# Minibinder mutations against a DUF1491 family protein

The target is a bacterial DUF1491 family protein.

Target sequence: MSQPRSADFGGLPVQMTIGAAQRLHAADSLGFYVRHRGDSERGLLTLYFEDDDCLLVQERDFDSGRLIWRQQTLLKADSSEYFSRLIDRDPDGWIIELDGVSEKNPFERLG

Starting binder sequence: MSSDDARELADNRAYIEEVLALDLPPDVKVVLNTLVGIYGFILRRELRRAAEAGSEEAAEKARVEVVGALYENVREAYEKHLREAAAAR

Predicted starting complex, target first:
Amino acid sequence: MSQPRSADFGGLPVQMTIGAAQRLHAADSLGFYVRHRGDSERGLLTLYFEDDDCLLVQERDFDSGRLIWRQQTLLKADSSEYFSRLIDRDPDGWIIELDGVSEKNPFERLG
Amino acid sequence: MSSDDARELADNRAYIEEVLALDLPPDVKVVLNTLVGIYGFILRRELRRAAEAGSEEAAEKARVEVVGALYENVREAYEKHLREAAAAR
Repeated sequence: MSQPRSADFGGLPVQMTIGAAQRLHAADSLGFYVRHRGDSERGLLTLYFEDDDCLLVQERDFDSGRLIWRQQTLLKADSSEYFSRLIDRDPDGWIIELDGVSEKNPFERLG
Repeated sequence: MSSDDARELADNRAYIEEVLALDLPPDVKVVLNTLVGIYGFILRRELRRAAEAGSEEAAEKARVEVVGALYENVREAYEKHLREAAAAR
């Protein structure tokens, strides 16, 4: 089984991580839309890549205690209801919609 | 590059350098150094693309904008530190 995909950015406030990822994605002419703004310091990220129906959800890995990306499929037709429920359960979390495929996740490309 | 852009770039670089030279707590220094690393990577990537396109205009724009973004993040992290230090007094 492959290594978990790291979603751990150390001590950087999540809002600053988002700003950097947004700049990186924009440099590739790929859209980056903050659908829901969460807590600027510690809000967890949910990323939606419509082009490949992919959600990447930032979660704490039980084994390591570090943040990782959990992947799941979400069809566009189901997305509005899903995001409404997610916001209700975790209003401090961020929801970001990105152009491109999940392989090009800018948060995994921050240097 | 316009004279306003050149002045903004110089001012932002000077601020960043000034803050980085301060004797700040280690946790603040880690945040600042992480920001410098990330935005340095972004700038090098954008400059490489400008060079591939043969566009000096894109290179100038990248410098102004990326250093501006770094400035804003450095300023925010430093001002947060000052507020927290004042509150702990």

All structures and binding outcomes here are model predictions, so experiments might show something different.

## Valine 31 to methionine

What happens on mutating valine 31 to methionine in the binder's second helix?

Predicted affinity is essentially unchanged, and the starting design remains the incumbent, the best so far. Val31 only grazes target Gly11 and Leu12. The longer Met31 rests against target Leu12 and Pro13, and binder Glu76 gains a hydrogen bond to target Gln15, but these contacts bring no clear benefit.

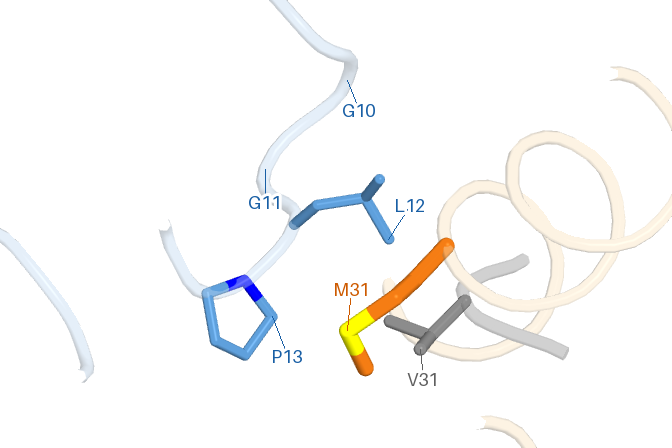
Valine 31 (gray) to methionine (orange), with target Gly10, Gly11, Leu12 and Pro13 in blue. Here and below, any dashes link polar atoms that lie close in one sampled model; the text follows the consensus of the predictions, so the two can differ.

## Arginine 49 to isoleucine

Further along that helix, how does arginine 49 to isoleucine fare?

This candidate outperforms the incumbent in silico and replaces it. Arg49 forms a salt bridge with target Asp28 and a hydrogen bond to the backbone of target Ala27, whereas Ile49 simply packs against Ala27. Binder Phe41 also takes over from binder Arg45 against target Leu24. Nonpolar contact with alanine's methyl group may be worth more here than polar bonds that compete with water.

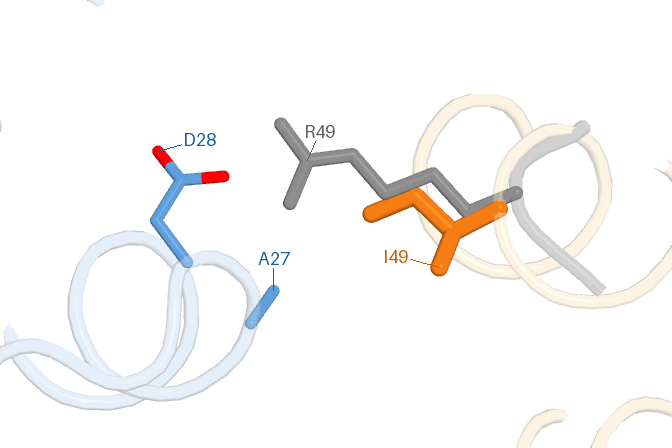
Arginine 49 to isoleucine, beside target Ala27 and Asp28.

## Lysine 80 to histidine

In the binder's third helix, what does lysine 80 to histidine do?

It is predicted to impair binding, so Lys80 stays. The lysine forms a salt bridge with target Glu41, which histidine hardly reaches. Being shorter and mostly uncharged at neutral pH probably makes histidine a poor partner for this carboxylate.

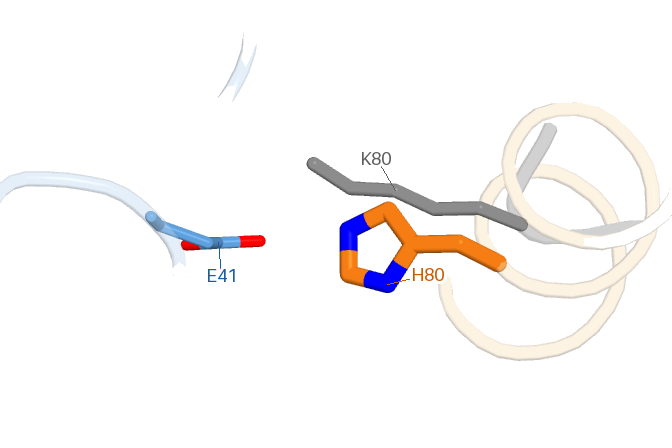
Lysine 80 to histidine, near target Glu41.

## Glutamate 46 to tryptophan

What follows from mutating glutamate 46 to tryptophan in the binder's second helix?

Predicted affinity decreases sharply, and the mutation is dropped. Glu46 pairs with the positive charge of target Arg23 and lies against target Ala27. The model cannot place this candidate reliably, so its contacts are unknown, though losing the charge pair is a plausible cause.

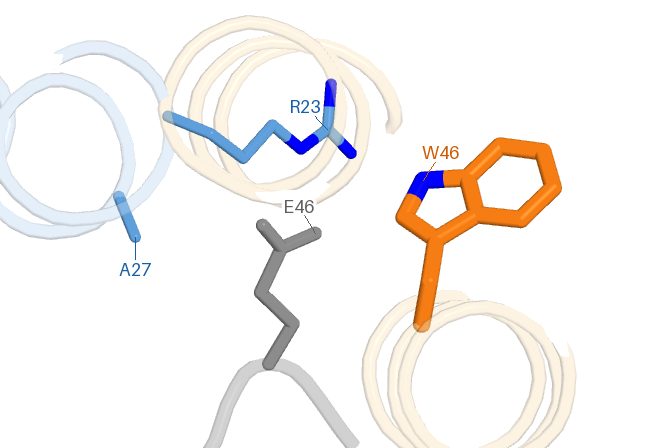
Glutamate 46 to tryptophan, overlaid on the incumbent's pose, with target Arg23 and Ala27.

## Alanine 77 to valine

How does the binder respond to alanine 77 to valine in its third helix?

It becomes more likely to bind, by the model, and Val77 is carried forward. Alanine scarcely reaches target Met16, while valine's branched side chain settles against it, probably filling out a hydrophobic contact. Binder Glu65 also gains packing against target Arg23.

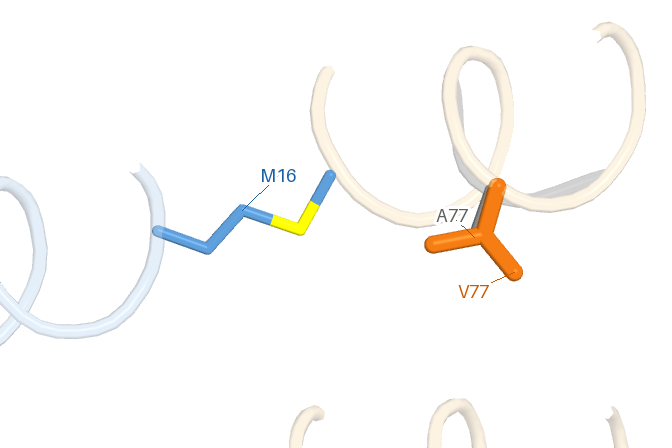
Alanine 77 to valine, next to target Met16.

## Glutamate 46 to lysine

What is the effect of glutamate 46 to lysine, a charge reversal on the binder?

The candidate underperforms in silico by a wide margin and is set aside. The salt bridge to target Arg23 disappears, and Lys46 only brushes that residue and target Ala27, possibly repelled by the like charge. Binder Glu65 also stops packing against Arg23, and binder Glu76 loses a hydrogen bond to target Gln15.

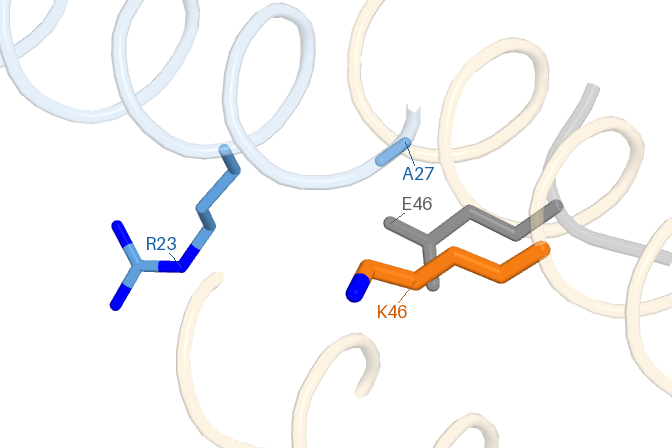
Glutamate 46 to lysine, with target Arg23 and Ala27.

## Valine 77 to glutamine

Does mutating the binder's valine 77 to glutamine matter?

Predicted affinity decreases, so the incumbent keeps Val77. Both side chains lie against target Met16, but a polar amide presumably suits that greasy neighbor less well. Binder Glu65 also loses its packing with target Arg23, and binder Glu76 its hydrogen bond with target Gln15.

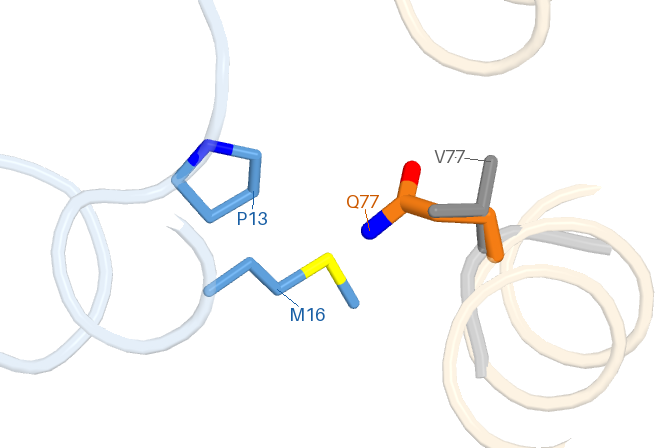
Valine 77 to glutamine, near target Pro13 and Met16.

## Valine 31 to methionine, alongside Ile49 and Val77

With Ile49 and Val77 in the binder, what does valine 31 to methionine do?

Here it is predicted to improve binding, and Met31 joins the incumbent. Valine's glancing contacts with target Gly11, Leu12 and Pro13 give way to closer packing against Gly11 and Leu12. Binder Val30, Thr34 and Ile42 gain contacts with target Gly10, Leu12 and Arg23, respectively, while binder Phe41 and Glu65 lose packing with target Gly111 and Arg23. A snugger fit along the target loop may explain why a previously neutral mutation helps in this background.

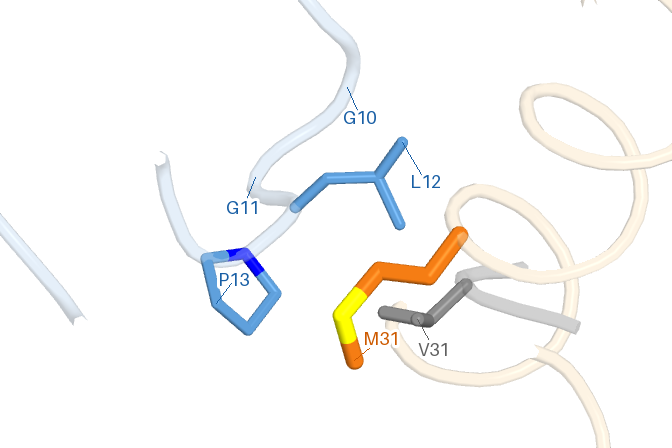
Valine 31 to methionine, beside target Gly10, Gly11, Leu12 and Pro13.

## Arginine 45 to glutamine

What comes of arginine 45 to glutamine in the binder's second helix?

The candidate ties in silico, leaving the incumbent in place. Arg45 forms a salt bridge with target Asp28 but also sits near the positive target Arg109. Glutamine keeps the packing against target Leu24 while shedding both an attraction and a repulsion, which may cancel.

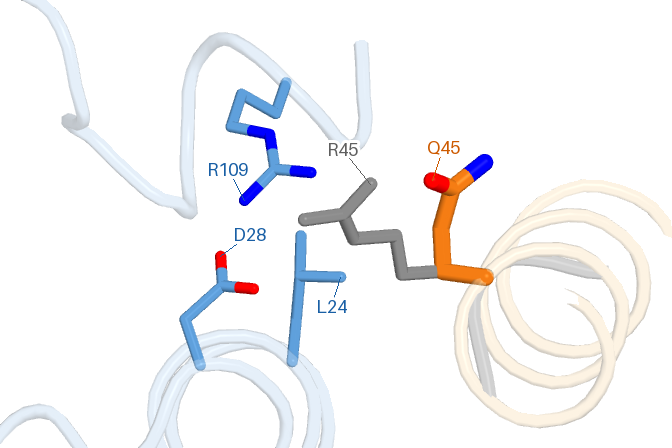
Arginine 45 to glutamine, among target Leu24, Asp28 and Arg109.

## Glutamate 46 to aspartate

How does glutamate 46 to aspartate, a shorter acid, affect the binder?

By the model, it is far less likely to bind, and Glu46 is retained. Asp46 holds no consistent contact with the target, giving up both Arg23 and Ala27. Binder Ile42, Ile49 and Val66 lose their respective contacts with target Leu110, Ala27 and Arg23, although binder Phe41 regains target Gly111. Negative charge apparently needs glutamate's extra reach to be useful here.

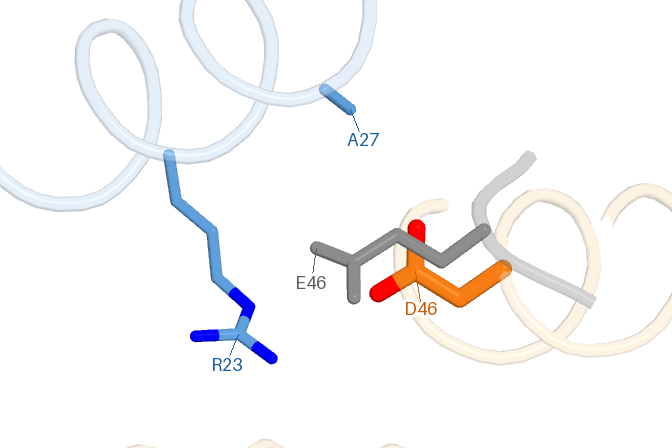
Glutamate 46 to aspartate, with target Arg23 and Ala27.

## Lysine 80 to arginine

Where does mutating the binder's lysine 80 to arginine lead?

Predicted affinity holds about level, and the incumbent stands. Either residue forms a salt bridge with target Glu41. Together with the histidine result, this suggests that a long, positive side chain is what counts.

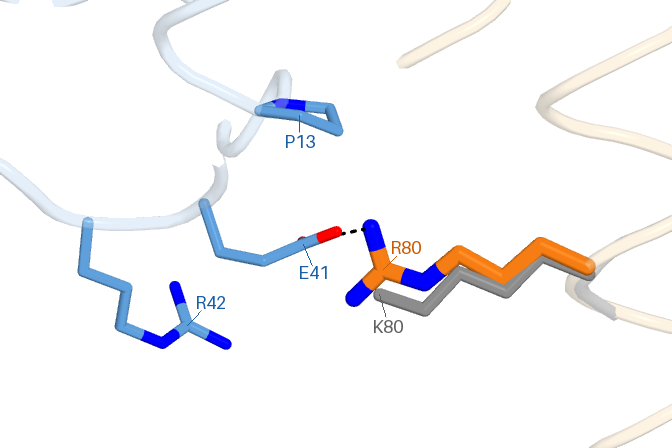
Lysine 80 to arginine, near target Pro13, Glu41 and Arg42.

## Glutamate 46 to isoleucine

What does the model make of glutamate 46 to isoleucine in the binder?

The mutation is predicted to impair binding severely and is not kept. Ile46 preserves the packing against target Ala27 but cannot pair with the charge of target Arg23. That arginine also loses its salt bridge with binder Glu65 and its contact with binder Val66. Binder Phe41 picks up target Leu110 and Gly111 as binder Ile42 leaves Leu110. Nonpolar contact seems no substitute for the interactions around Arg23.

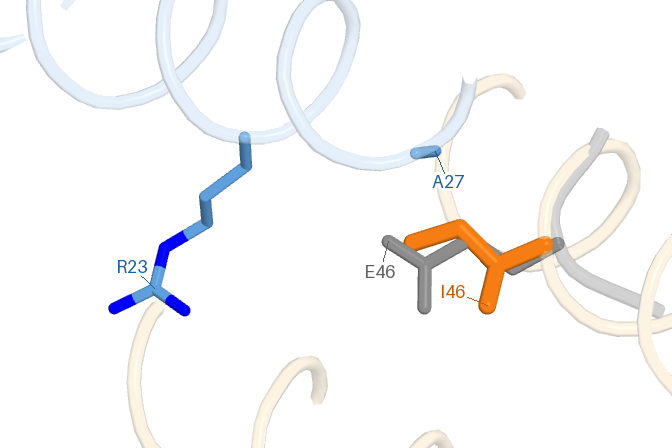
Glutamate 46 to isoleucine, with target Arg23 and Ala27.

## Phenylalanine 41 to leucine

How does phenylalanine 41 to leucine, in the binder's second helix, compare?

It performs about as well in silico, so Phe41 remains. The aromatic ring rests on target Leu24, whereas the smaller leucine only skims target Arg109 and Leu110. The ring's contact therefore appears dispensable.

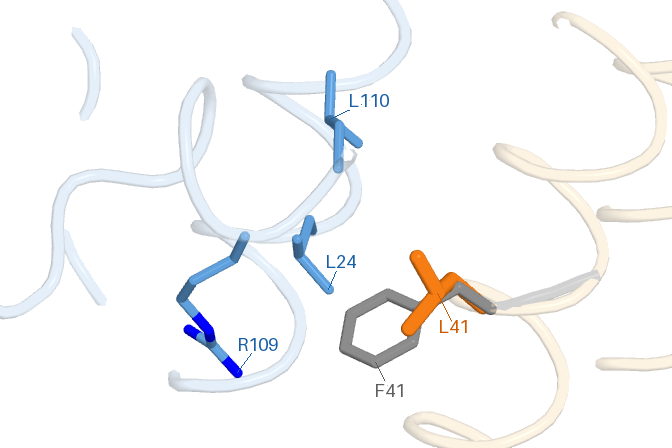
Phenylalanine 41 to leucine, among target Leu24, Arg109 and Leu110.

## Methionine 31 to glutamine

What results from mutating the binder's methionine 31 to glutamine?

The model finds binding about equally likely, and Met31 stays. Glutamine, similar in length, still lies against target Gly11 and Leu12 and adds a hydrogen bond to the Gly11 backbone. That bond may just repay the cost of pulling an amide out of water.

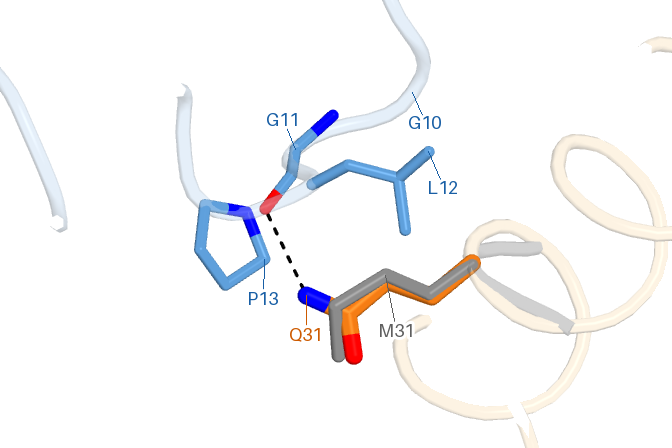
Methionine 31 to glutamine, beside target Gly10, Gly11, Leu12 and Pro13.

## Isoleucine 38 to methionine

In the binder's second helix, what is the outcome of isoleucine 38 to methionine?

Predicted affinity increases, making this candidate the incumbent. Ile38 contacts target Leu110, while Met38 reaches both Leu110 and target Ala20. Its flexible, unbranched chain probably spans this nonpolar patch more easily. Binder Thr34 also gains packing against target Phe9.

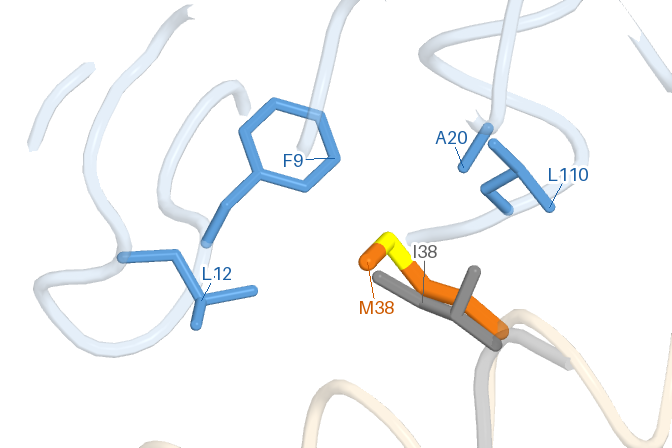
Isoleucine 38 to methionine, among target Phe9, Leu12, Ala20 and Leu110.

## Methionine 31 to glutamine, alongside Met38

With Met38 in the binder, how does methionine 31 to glutamine fare?

No clear change in binding is predicted, and the incumbent is kept. Gln31 again matches methionine's packing against target Gly11 and Leu12 and hydrogen-bonds to the Gly11 backbone. A long side chain here can apparently be polar or nonpolar.

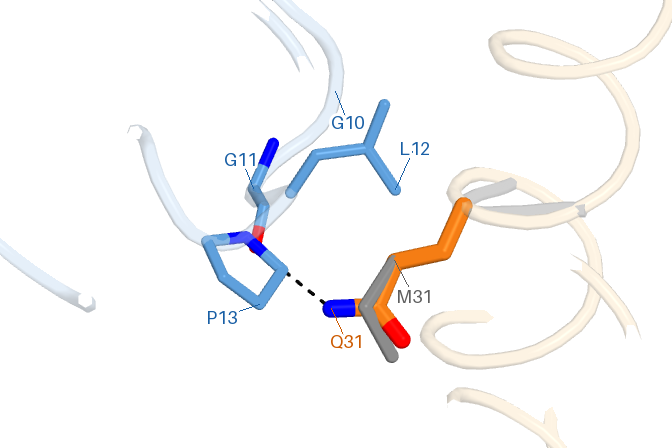
Methionine 31 to glutamine, with target Gly10, Gly11, Leu12 and Pro13.

## Arginine 45 to glutamate

What does the charge reversal of arginine 45 to glutamate do to the binder?

It leaves predicted affinity much as it is, so Arg45 stays. Glu45 keeps the contact with target Leu24 and trades the salt bridge with target Asp28 for one with target Arg109. Binder Ile42 also gains contact with Leu24. Having both charges nearby on the target may explain why positive, neutral and negative residues fare alike.

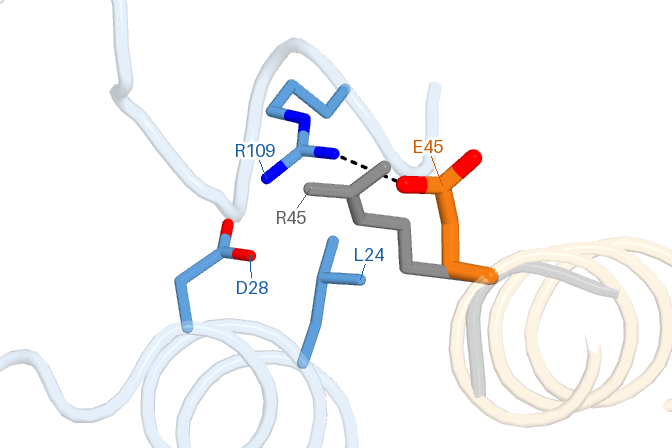
Arginine 45 to glutamate, among target Leu24, Asp28 and Arg109.

## Lysine 80 to arginine, alongside Met38

In the binder carrying Met38, what is the effect of lysine 80 to arginine?

The candidate roughly matches the incumbent in silico and is not adopted. Arg80 maintains lysine's salt bridge with target Glu41. Binder Glu76 loses its hydrogen bond to target Gln15, at no evident cost.

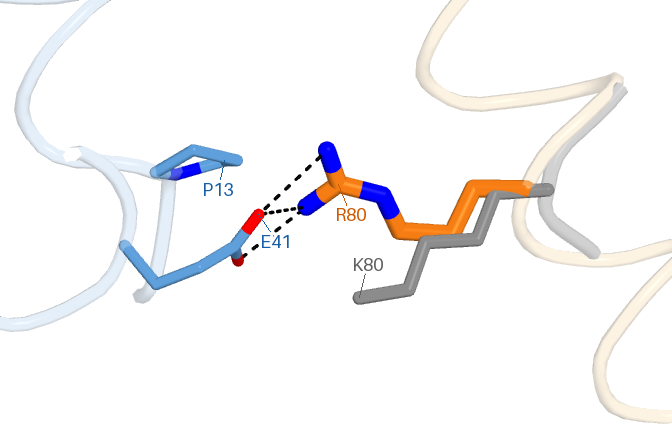
Lysine 80 to arginine, near target Pro13 and Glu41.

## The final design and what the predictions favor

The best design combines arginine 49 to isoleucine, alanine 77 to valine, valine 31 to methionine and isoleucine 38 to methionine. It far outperforms the start in silico, and its interface is predicted with confidence.

Final binder sequence: MSSDDARELADNRAYIEEVLALDLPPDVKVMLNTLVGMYGFILRRELRIAAEAGSEEAAEKARVEVVGALYENVREVYEKHLREAAAAR

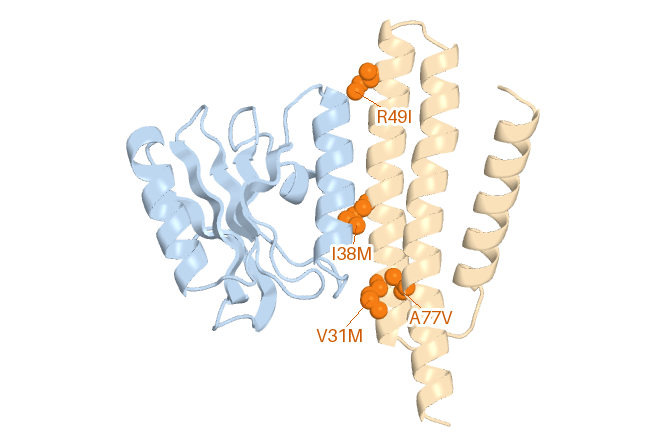
The final complex, with the target pale blue, the binder pale orange and side chains that differ from the start as orange spheres.

Among the positions tested, the predictions most strongly favor glutamate at binder position 46, which joins binder Glu65 in pairing with target Arg23. They also favor lysine or arginine at binder position 80, opposite target Glu41.

Elsewhere they favor nonpolar side chains that reach the target surface: binder Met38 against target Ala20 and Leu110, binder Ile49 against target Ala27, and binder Val77 against target Met16. These extend the packing of binder Leu35, Tyr39 and Ile42, which no candidate varies. In the later backgrounds, methionine or glutamine at binder position 31 suits the target's Gly11 and Leu12, while binder positions 41 and 45 tolerate the substitutions tried.

By the model, the binder changes to avoid are histidine at 80, glutamine at 77 and, above all, shortening Glu46 or removing or reversing its charge.